# Replacing residues in a minibinder against an archaeal Mrr domain protein

The target is a restriction endonuclease type IV Mrr domain-containing protein from a Candidatus Bathyarchaeota archaeon.

Target sequence, possibly a single domain: MTVQRQILVSLLKLSKQGAFQKELLSKDARVPKGIANEILKKLCQDGICHQKKGIVEATPAQRIKAAVHAIQLGADFERVCNFLEWKEFESLAAEGFKANDYSVKSNFHFTYLGKRWEIDLVASSRPLVICVDCKHWHRGWSKAAIVKTVELQIKRTSALADAFPSVCEKIGLETWKNALFVPTVLSLTQGPFKFHNRVPVVPILKLQNFLNELPANTHLLTRFSIKTTSERQKLTKYLH

Starting binder sequence: MYVEFLIRSGNERYFIFAERREGESDEEFYRRVAREVAELLGLDPDTEIQIFNRGADKPLALPTLDELLR

Predicted complex (target, then binder):
């Protein structure tokens, strides 16, 4: 457990710069060569990395698997995420949503009223549509940066909600008659605020707890409620 | 033919299909849709709402309920 965790963290650290000699793995992890080689063999068998002629490589997808595995074994979450690129952080976040039974669209682009919009993650589980902005920052979140980030995410989420009829098929919501669109900011670490303008700012470590509590607590959050009617149905009132 | 409207009231979005009646002008049509929405939502005539025509070949901003009732 501890030795496997140390090897995975060293793998992430070393592979950030590209392919590396396997001997660096035992040195960096401070693990005996024999044990490190045994674990490396298992990781290659599991598809977490690739080894050829003493050289170790990990693709971005393999690095995400390594990160998830290291975190499951108790590795420091912030340290693991610091070895990830910003796209890898978004991929890790997407895996977190999928593990909680959300369907996820990454880097979602749409056009509304002649403007192009982009949302990092659109995660859906009926009737919720969580619109996520991923901030891969180490530290130094200012209040102004959080305010600006939240305000922009509110605008993106409002635009997506307005565009619902034209985008619902692309995000898999074509059978939905109503939905709640919830703007969310996902961060690497806990910032100075848990909420701004009732928009959650969630550290990725707390994502599962946030998702578990979300369905019962939407009334406390900024959200956009969507209702559609058929051509012959009367408008149904839902106020929140 | 049916026209799709987006009705915005605060954080609520309603997507409504409405059909123009025979001989109904654009203004008559939009005012009727506004009245039906206000009635269904139980809105005070002074309540601000935004109505957008989504079913046309190009989006149009429609007068708000407040403007239509003045």
């Amino acid at each position: 457990m501890t030795v496997q965790r140390q090897i995975l963290v060293s793998l992430l650290k070393l592979s950030k710069q590209g392919a590396f000699q396997k001997e660096l793995l035992s040195k960096d992890a401070r693990v005996p060569k024999g044990i490190a080689n045994e674990i490396l063999k298992k990781l290659c068998q599991d598809g977490i990395c690739h080894q050829k002629k003493g050289i170790v490589e990990a693709t971005p997808a393999q690095r995400i698997k390594a990160a998830v595995h290291a975190i499951q074994l108790g590795a420091d979450f912030e340290r693991v995420c610091n070895f990830l690129e910003w796209k890898e952080f978004e991929s890790l976040a997407a895996e977190g949503f999928k593990a909680n039974d959300y369907s996820v669209k990454s880097n979602f682009h749409f056009t509304y009223l002649g403007k192009r919009w982009e949302i990092d993650l659109v995660a859906s589980s009926r009737p919720l549509v969580i619109c996520v902005d991923c901030k891969h920052w180490h530290r130094g979140w200012s209040k102004a940066a959080i305010v600006k980030t939240v305000e922009l995410q509110i605008k993106r989420t409002s635009a997506l909600a307005d565009a619902f009829p034209s985008v619902c098929e692309k995000i898999g919501l074509e059978t939905w008659k109503n939905a709640l669109f919830v703007p969310t900011v996902l961060s690497l670490t806990q910032g100075p605020f848990k909420f701004h303008n009732r928009v959650p700012v969630v550290p990725i470590l707390k994502l599962q707890n946030f998702l578990n509590e979300l369905p019962a607590n939407t009334h406390l959050l900024t959200r956009f409620s969507i209702k559609t009617t058929s051509e012959r149905q009367k408008l149904t009132k839902y106020l929140h | 033919m049916y026209v799709e409207f987006l009705i915005r009231s605060g954080n609520e979005r309603y997507f409504i299909f409405a059909e123009r009646r025979e001989g109904e002008s654009d203004e008559e049509f939009y005012r009727r849709v506004a009245r039906e929405v206000a009635e269904l939502l139980g809105l005070d005539p002074d309540t601000e709402i935004q109505i957008f025509n989504r079913g046309a070949d190009k989006p149009l901003a429609l007068p708000t309920l407040d403007e239509l009732l003045r």

The site combines a target strand, around F224 to T229, with a helical surface bearing S158, D162 and P165. The binder's second strand pairs with that strand through backbone hydrogen bonds, while its first helix meets target L235. The binder has 70 residues, so every higher residue number here belongs to the target.

Nothing here is measured: a model predicts the structures, and its rating of the interface decides each outcome. Every round starts from the best design so far, called the working design, and is compared with it.

## Round 1: R13Q

With R13Q, computed binding goes down. R13, on the second strand, forms a salt bridge with target D162, hydrogen bonds to S158 and lies against F224 and I226. The variant has no reliable pose, but glutamine is shorter and neutral, so lost reach and charge are plausible causes.

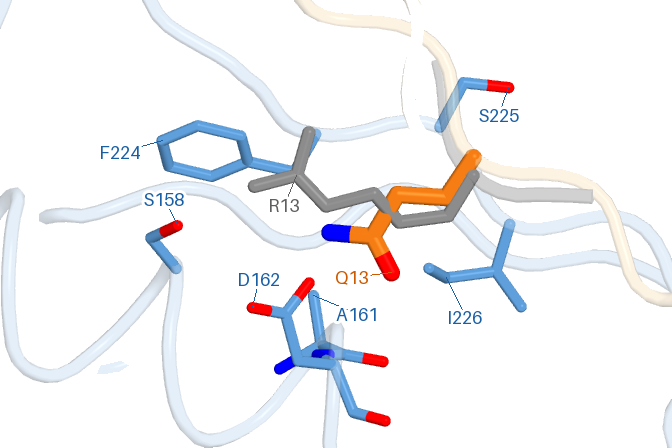
R13Q laid onto the earlier pose, with the old side chain gray, the new one orange and target residues, including S158 and D162, blue. Throughout, dashed lines are the polar contacts of just the one model drawn; some don't hold up in repeat predictions, and the text doesn't count them.

## Round 2: E12L+Y14F

E12L+Y14F is inferior by the score. On the second strand, E12 hydrogen bonds to target S225 and Y14 rests against K227. Both replacements remove polar groups, and leucine cannot make that hydrogen bond. The variant's placement is uncertain, and neither replacement can be singled out.

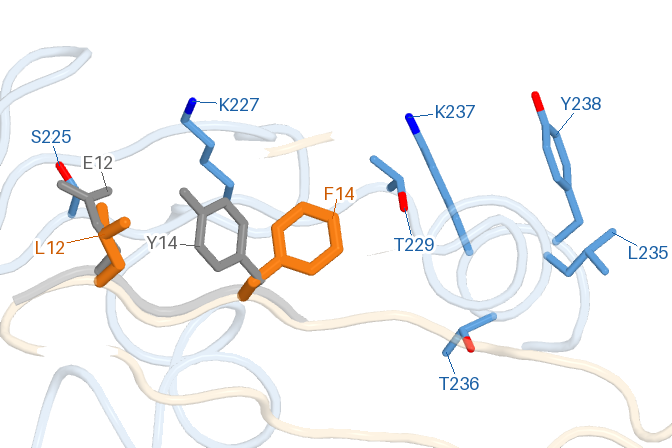
E12L+Y14F with target S225, K227 and Y238.

## Round 3: E12N+Y14V

E12N+Y14V is expected to give a weaker binder. Asparagine offers target S225 a shorter, uncharged partner, and valine offers K227 less surface than an aromatic ring. Either could matter, but the model gives no dependable pose to inspect.

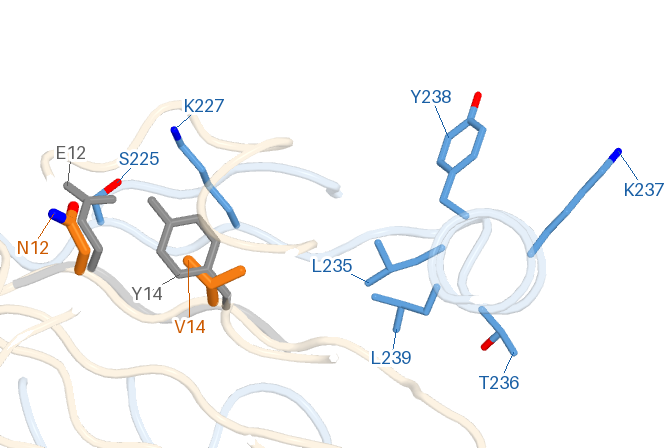
E12N+Y14V near target S225, K227 and L239.

## Round 4: R8K+E12P

Computed binding falls with R8K+E12P. R8, on the first strand, forms a salt bridge with target D162, which lysine could in principle keep. Proline cannot reproduce E12's hydrogen bond to S225 and may distort the strand, although the new contacts remain unresolved.

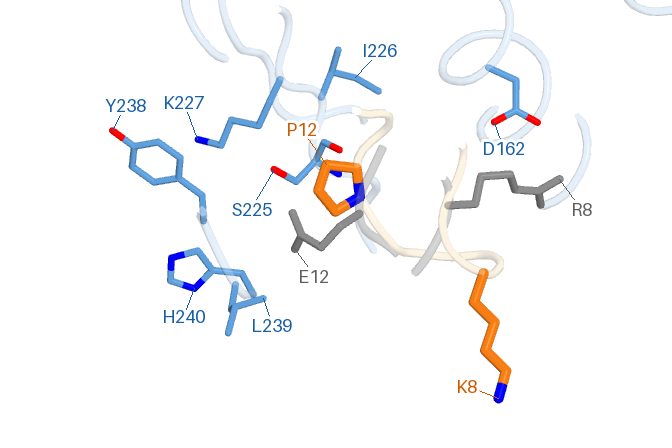
R8K+E12P overlaid on the earlier pose, with target D162 and S225.

## Round 5: N11W+E12W

The score rates N11W+E12W inferior. N11, in the loop before the second strand, touches target F224 and pairs its backbone with S225, which E12 also contacts. Two tryptophans may be too bulky for this turn, and the model cannot place the variant with confidence.

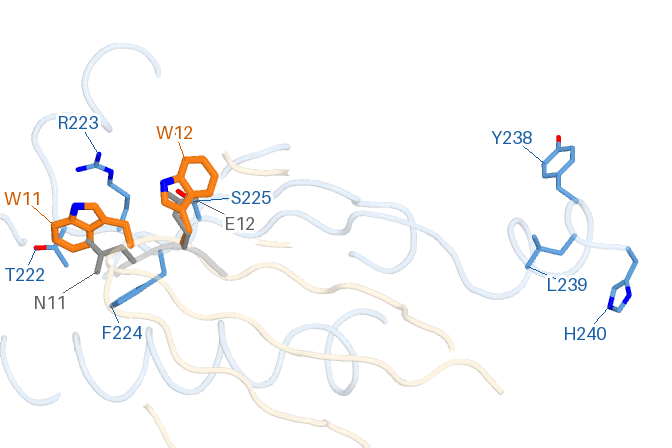
N11W+E12W beside target R223, F224 and S225.

## Round 6: F15Y

F15Y lowers computed binding. From the second strand, F15 nestles among target D162, F164, P165, I226 and T228. Tyrosine adds only a hydroxyl, yet no trustworthy pose emerges, suggesting that the ring's tip lacks room or a partner for that group.

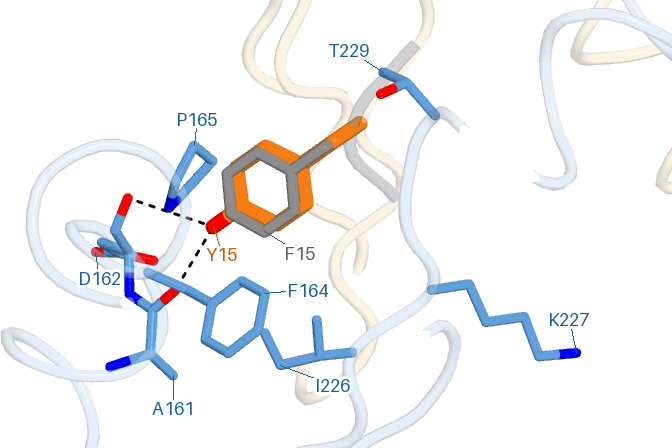
F15Y among target D162, F164, P165 and I226.

## Round 7: Y2F+R13Q

A weaker binder is expected from Y2F+R13Q. Loop residue Y2 only grazes target R232, whereas R13 has its salt bridge to D162. The new pose is uncertain. Since R13Q is unfavorable alone, it probably contributes here too.

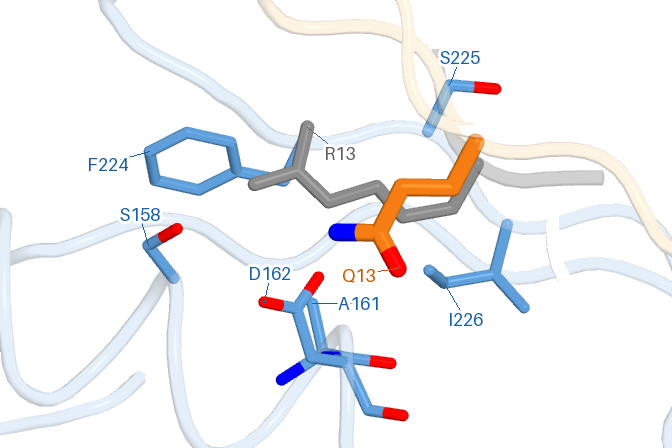
R13Q from this pair, superimposed on the earlier pose near target S158 and D162.

## Round 8: F15Y+I16F

F15Y+I16F sends computed binding down. I16, on the second strand, makes only glancing contact with target T229 and L235. Enlarging it fails to offset the tyrosine already tried at 15, and without a credible pose its own effect stays unclear.

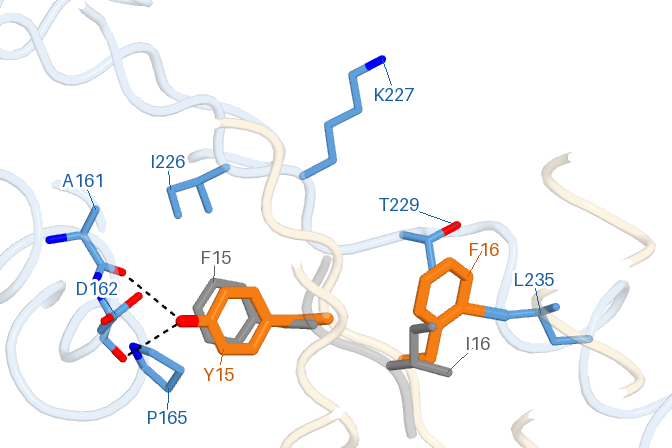
F15Y+I16F with target P165, T229 and L235.

## Round 9: N11D+R13K

By the score, N11D+R13K is inferior. Aspartate puts a charge where N11 meets target F224. Lysine keeps R13's charge but lacks the branched tip suited to engaging S158 and D162 together. Both are possible costs, as the variant's position is unsettled.

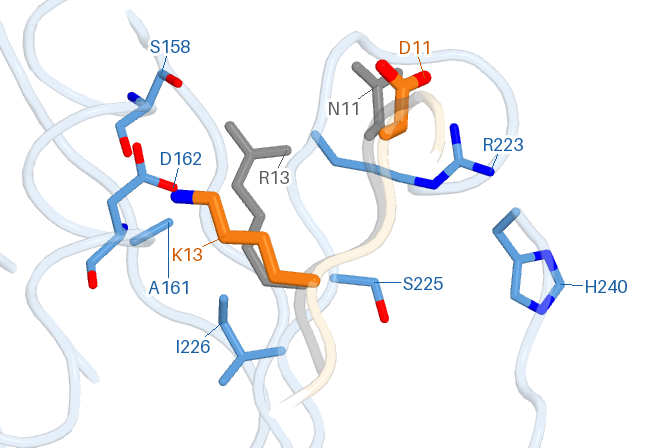
N11D+R13K laid onto the earlier pose, with target S158, D162 and R223.

## Round 10: I16V

I16V leaves computed binding about the same. The smaller valine gives up the faint contacts with target T229 and L235, and F15 loses its backbone hydrogen bond to T229. These seem to matter little in this pose. The starting sequence remains the working design.

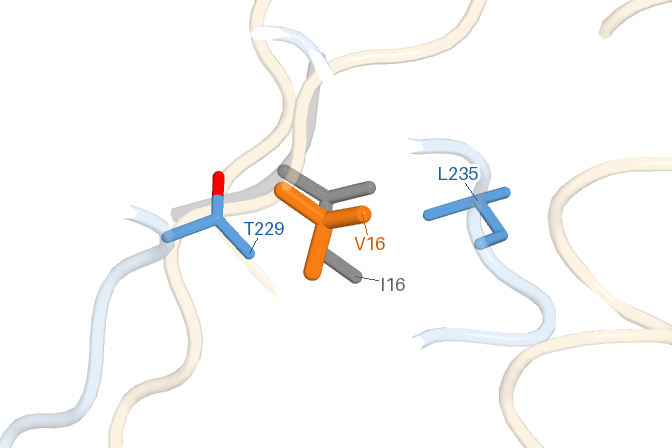
I16V with target T229 and L235.

## Round 11: E12D

With E12D, computed binding goes up. Aspartate keeps the charge and the hydrogen bond to target S225 on a side chain one carbon shorter. The pose shifts, and L40 on the first helix gains contact with target L239, so the benefit may come from how the whole binder sits. E12D joins the working design.

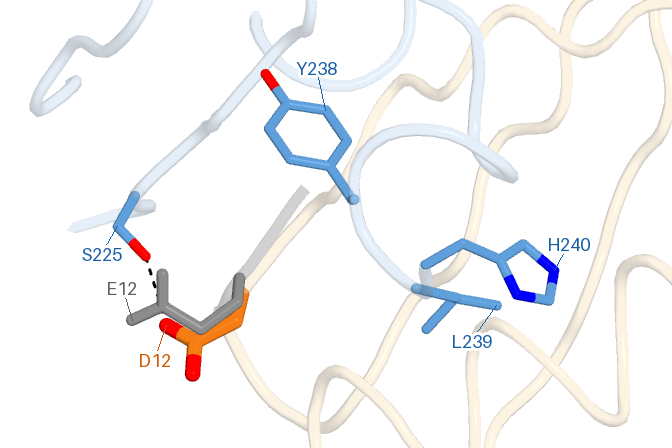
E12D near target S225, Y238 and L239.

## Round 12: N11D+F15N

N11D+F15N is expected to make a weaker binder. In the working design, N11 hydrogen bonds to the backbone of target R223, and F15 fills the space by F164, P165 and I226. Aspartate lacks asparagine's side-chain donor, while asparagine at 15 lacks the ring. Either loss might explain the result, but no firm pose is available.

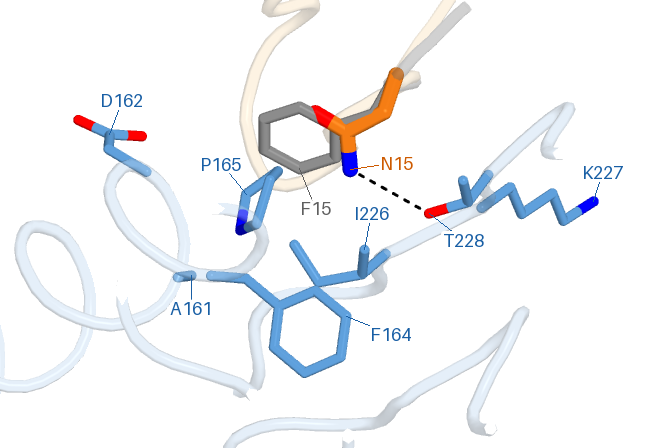
F15N among target F164, P165 and I226.

## Round 13: F15H+V33I

F15H+V33I is far superior by the score. H15 keeps a ring against target D162, P165 and T228 and adds a hydrogen bond to the backbone of A161. R13 gains contact with A161, and F17 with P165 and T228, while D12 loses its bond to S225.

Position 33, on the first helix, merely trades a marginal contact with target L235 for one with E231. Histidine therefore looks the likelier contributor, though the pair does not isolate it. Both replacements are carried forward.

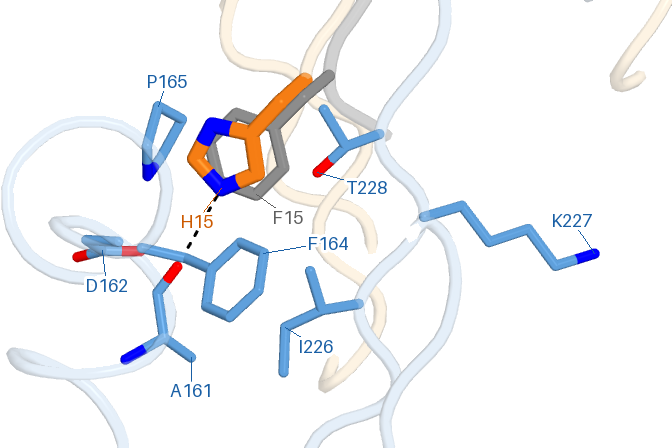
F15H with target A161, D162, P165 and T228.

## Round 14: L43V+I49V

Computed binding rises with L43V+I49V. Position 43 lies in a loop and 49 on the third strand, and neither holds a lasting contact with the target before or after. The contacts do not explain the gain. Both valines enter the working design.

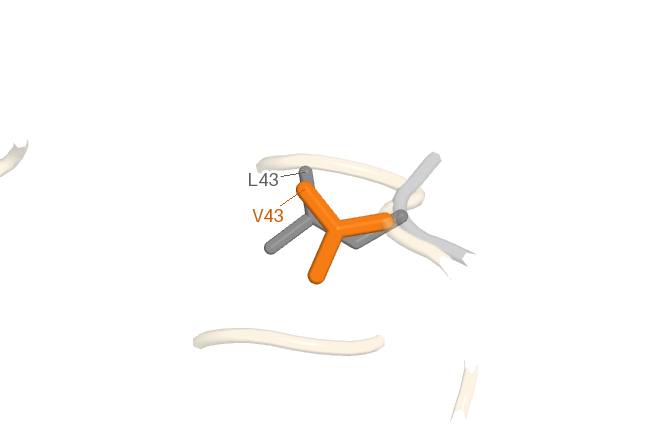
L43V, with no target residue close enough to be drawn.

## Round 15: H15S

H15S is expected to yield a much weaker binder. Serine keeps the backbone pairing with target K227 and T229 and touches F164 and T228, but loses the hydrogen bond to A161 and the packing against D162 and P165.

Elsewhere, F17 parts from target P165 and F52 from Y112 and L113, and new contacts by L6, D12 and Q50 apparently do not compensate. Position 15 seems best served by a compact ring that can also hydrogen bond, and H15 stays.

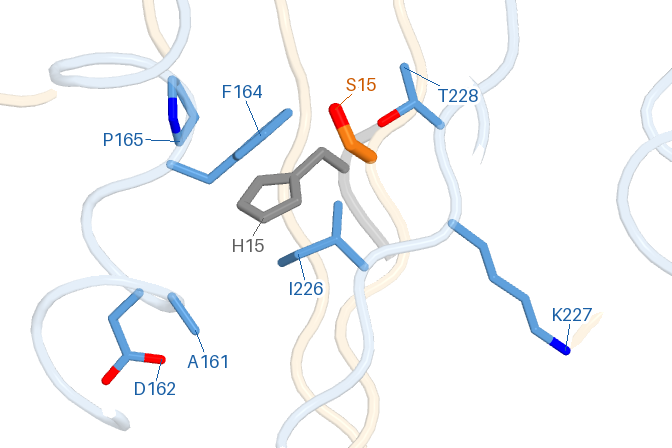
H15S beside target A161, D162, F164 and P165.

## Round 16: R13P

R13P drives computed binding sharply down. Proline cannot supply arginine's bonds to target S158 and D162, and it lacks the backbone NH used in strand pairing, here with S225 and K227. No convincing pose is found, plausibly because side chain and backbone are disrupted together.

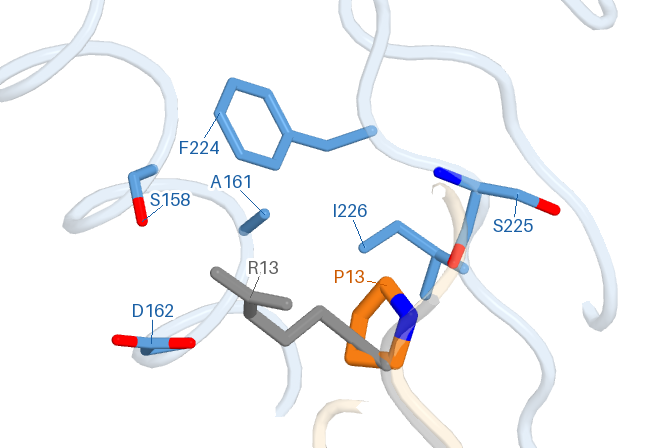
R13P overlaid on the earlier pose, with target S158, D162 and S225.

## Round 17: I16L+E36R

I16L+E36R scores as inferior to the working design. L16 keeps contact with target T229 and adds S230. On the first helix, E36 sits near the similarly charged target E231, but R36 ends up near R232, apparently exchanging one repulsion for another.

R54 gains contact with target Y112, while Q50 loses its hydrogen bond and F52 its packing there, and R8 loses packing against D162. The cost cannot be assigned to either replacement.

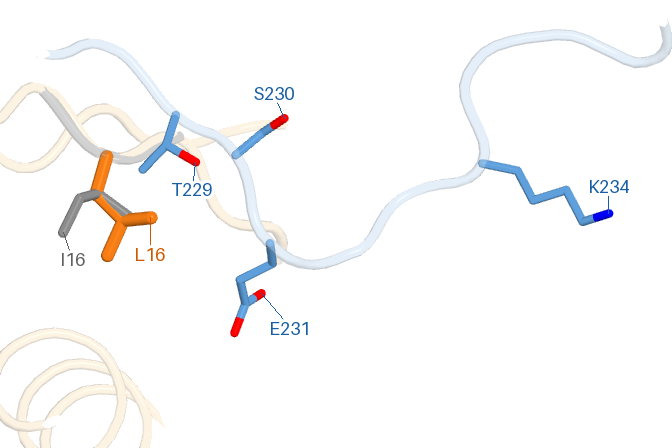
I16L near target T229, S230 and E231.

## Round 18: F17E

F17E is expected to give a stronger binder. On the second strand, F17 lies against target P165, T228 and S230. Glutamate gives up those contacts and keeps only the backbone pairing with T229 and E231. The ring appears dispensable, but the contacts do not account for the improvement. The replacement is kept.

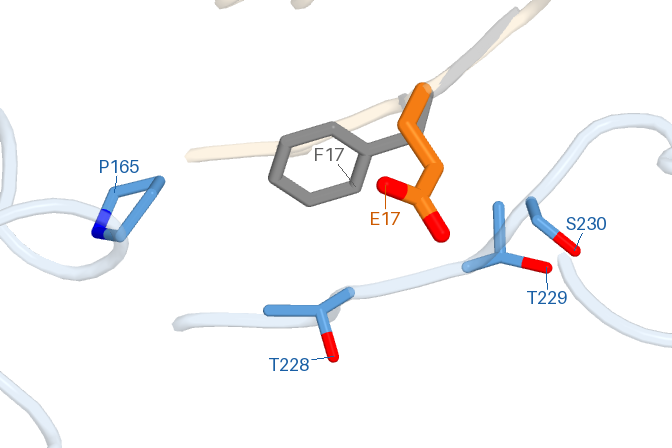
F17E with target P165, T228, T229 and S230.

## The resulting design

The best design overall carries E12D+F15H+F17E+V33I+L43V+I49V. It is far superior to the start by the score, and its interface is predicted with confidence.

Final sequence: MYVEFLIRSGNDRYHIEAERREGESDEEFYRRIAREVAELLGVDPDTEVQIFNRGADKPLALPTLDELLR

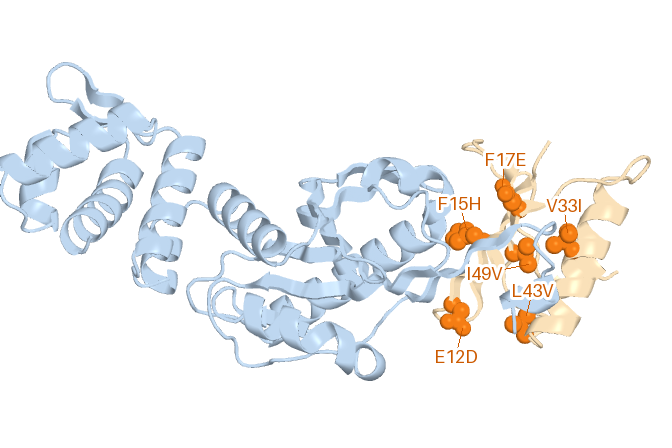
The final complex, with the target pale blue, the binder pale orange and side chains that differ from the start as orange spheres.

## What this target wants

The predictions favor a binder whose residues 11, 13, 15 and 17 pair their backbones with target S225, K227, T229 and E231. Two side chains stand out along this stretch. Arginine at 13 links S158 and D162, with R8 supplying another salt bridge to D162. Histidine at 15 combines ring packing near P165 with a hydrogen bond to the A161 backbone. Aspartate at 12 and glutamate at 17 are also favored, for less evident reasons.

Around this core, the modelled interface sets hydrophobic I16, L40 and L41 and aromatic Y14 against the target's L235 and L239 patch. R32 forms a salt bridge with E231, Q50 hydrogen bonds to Y112, and F52 covers Y112 and L113. Most of these outer positions are untested, so their importance is inferred from the structure.

The predictions argue against glutamine or proline at 13 and tyrosine or serine at 15. Bulky residues at 11 and 12, proline at 12, aspartate at 11 and charge reversal at 36 also look unfavorable, though that evidence comes only from paired replacements.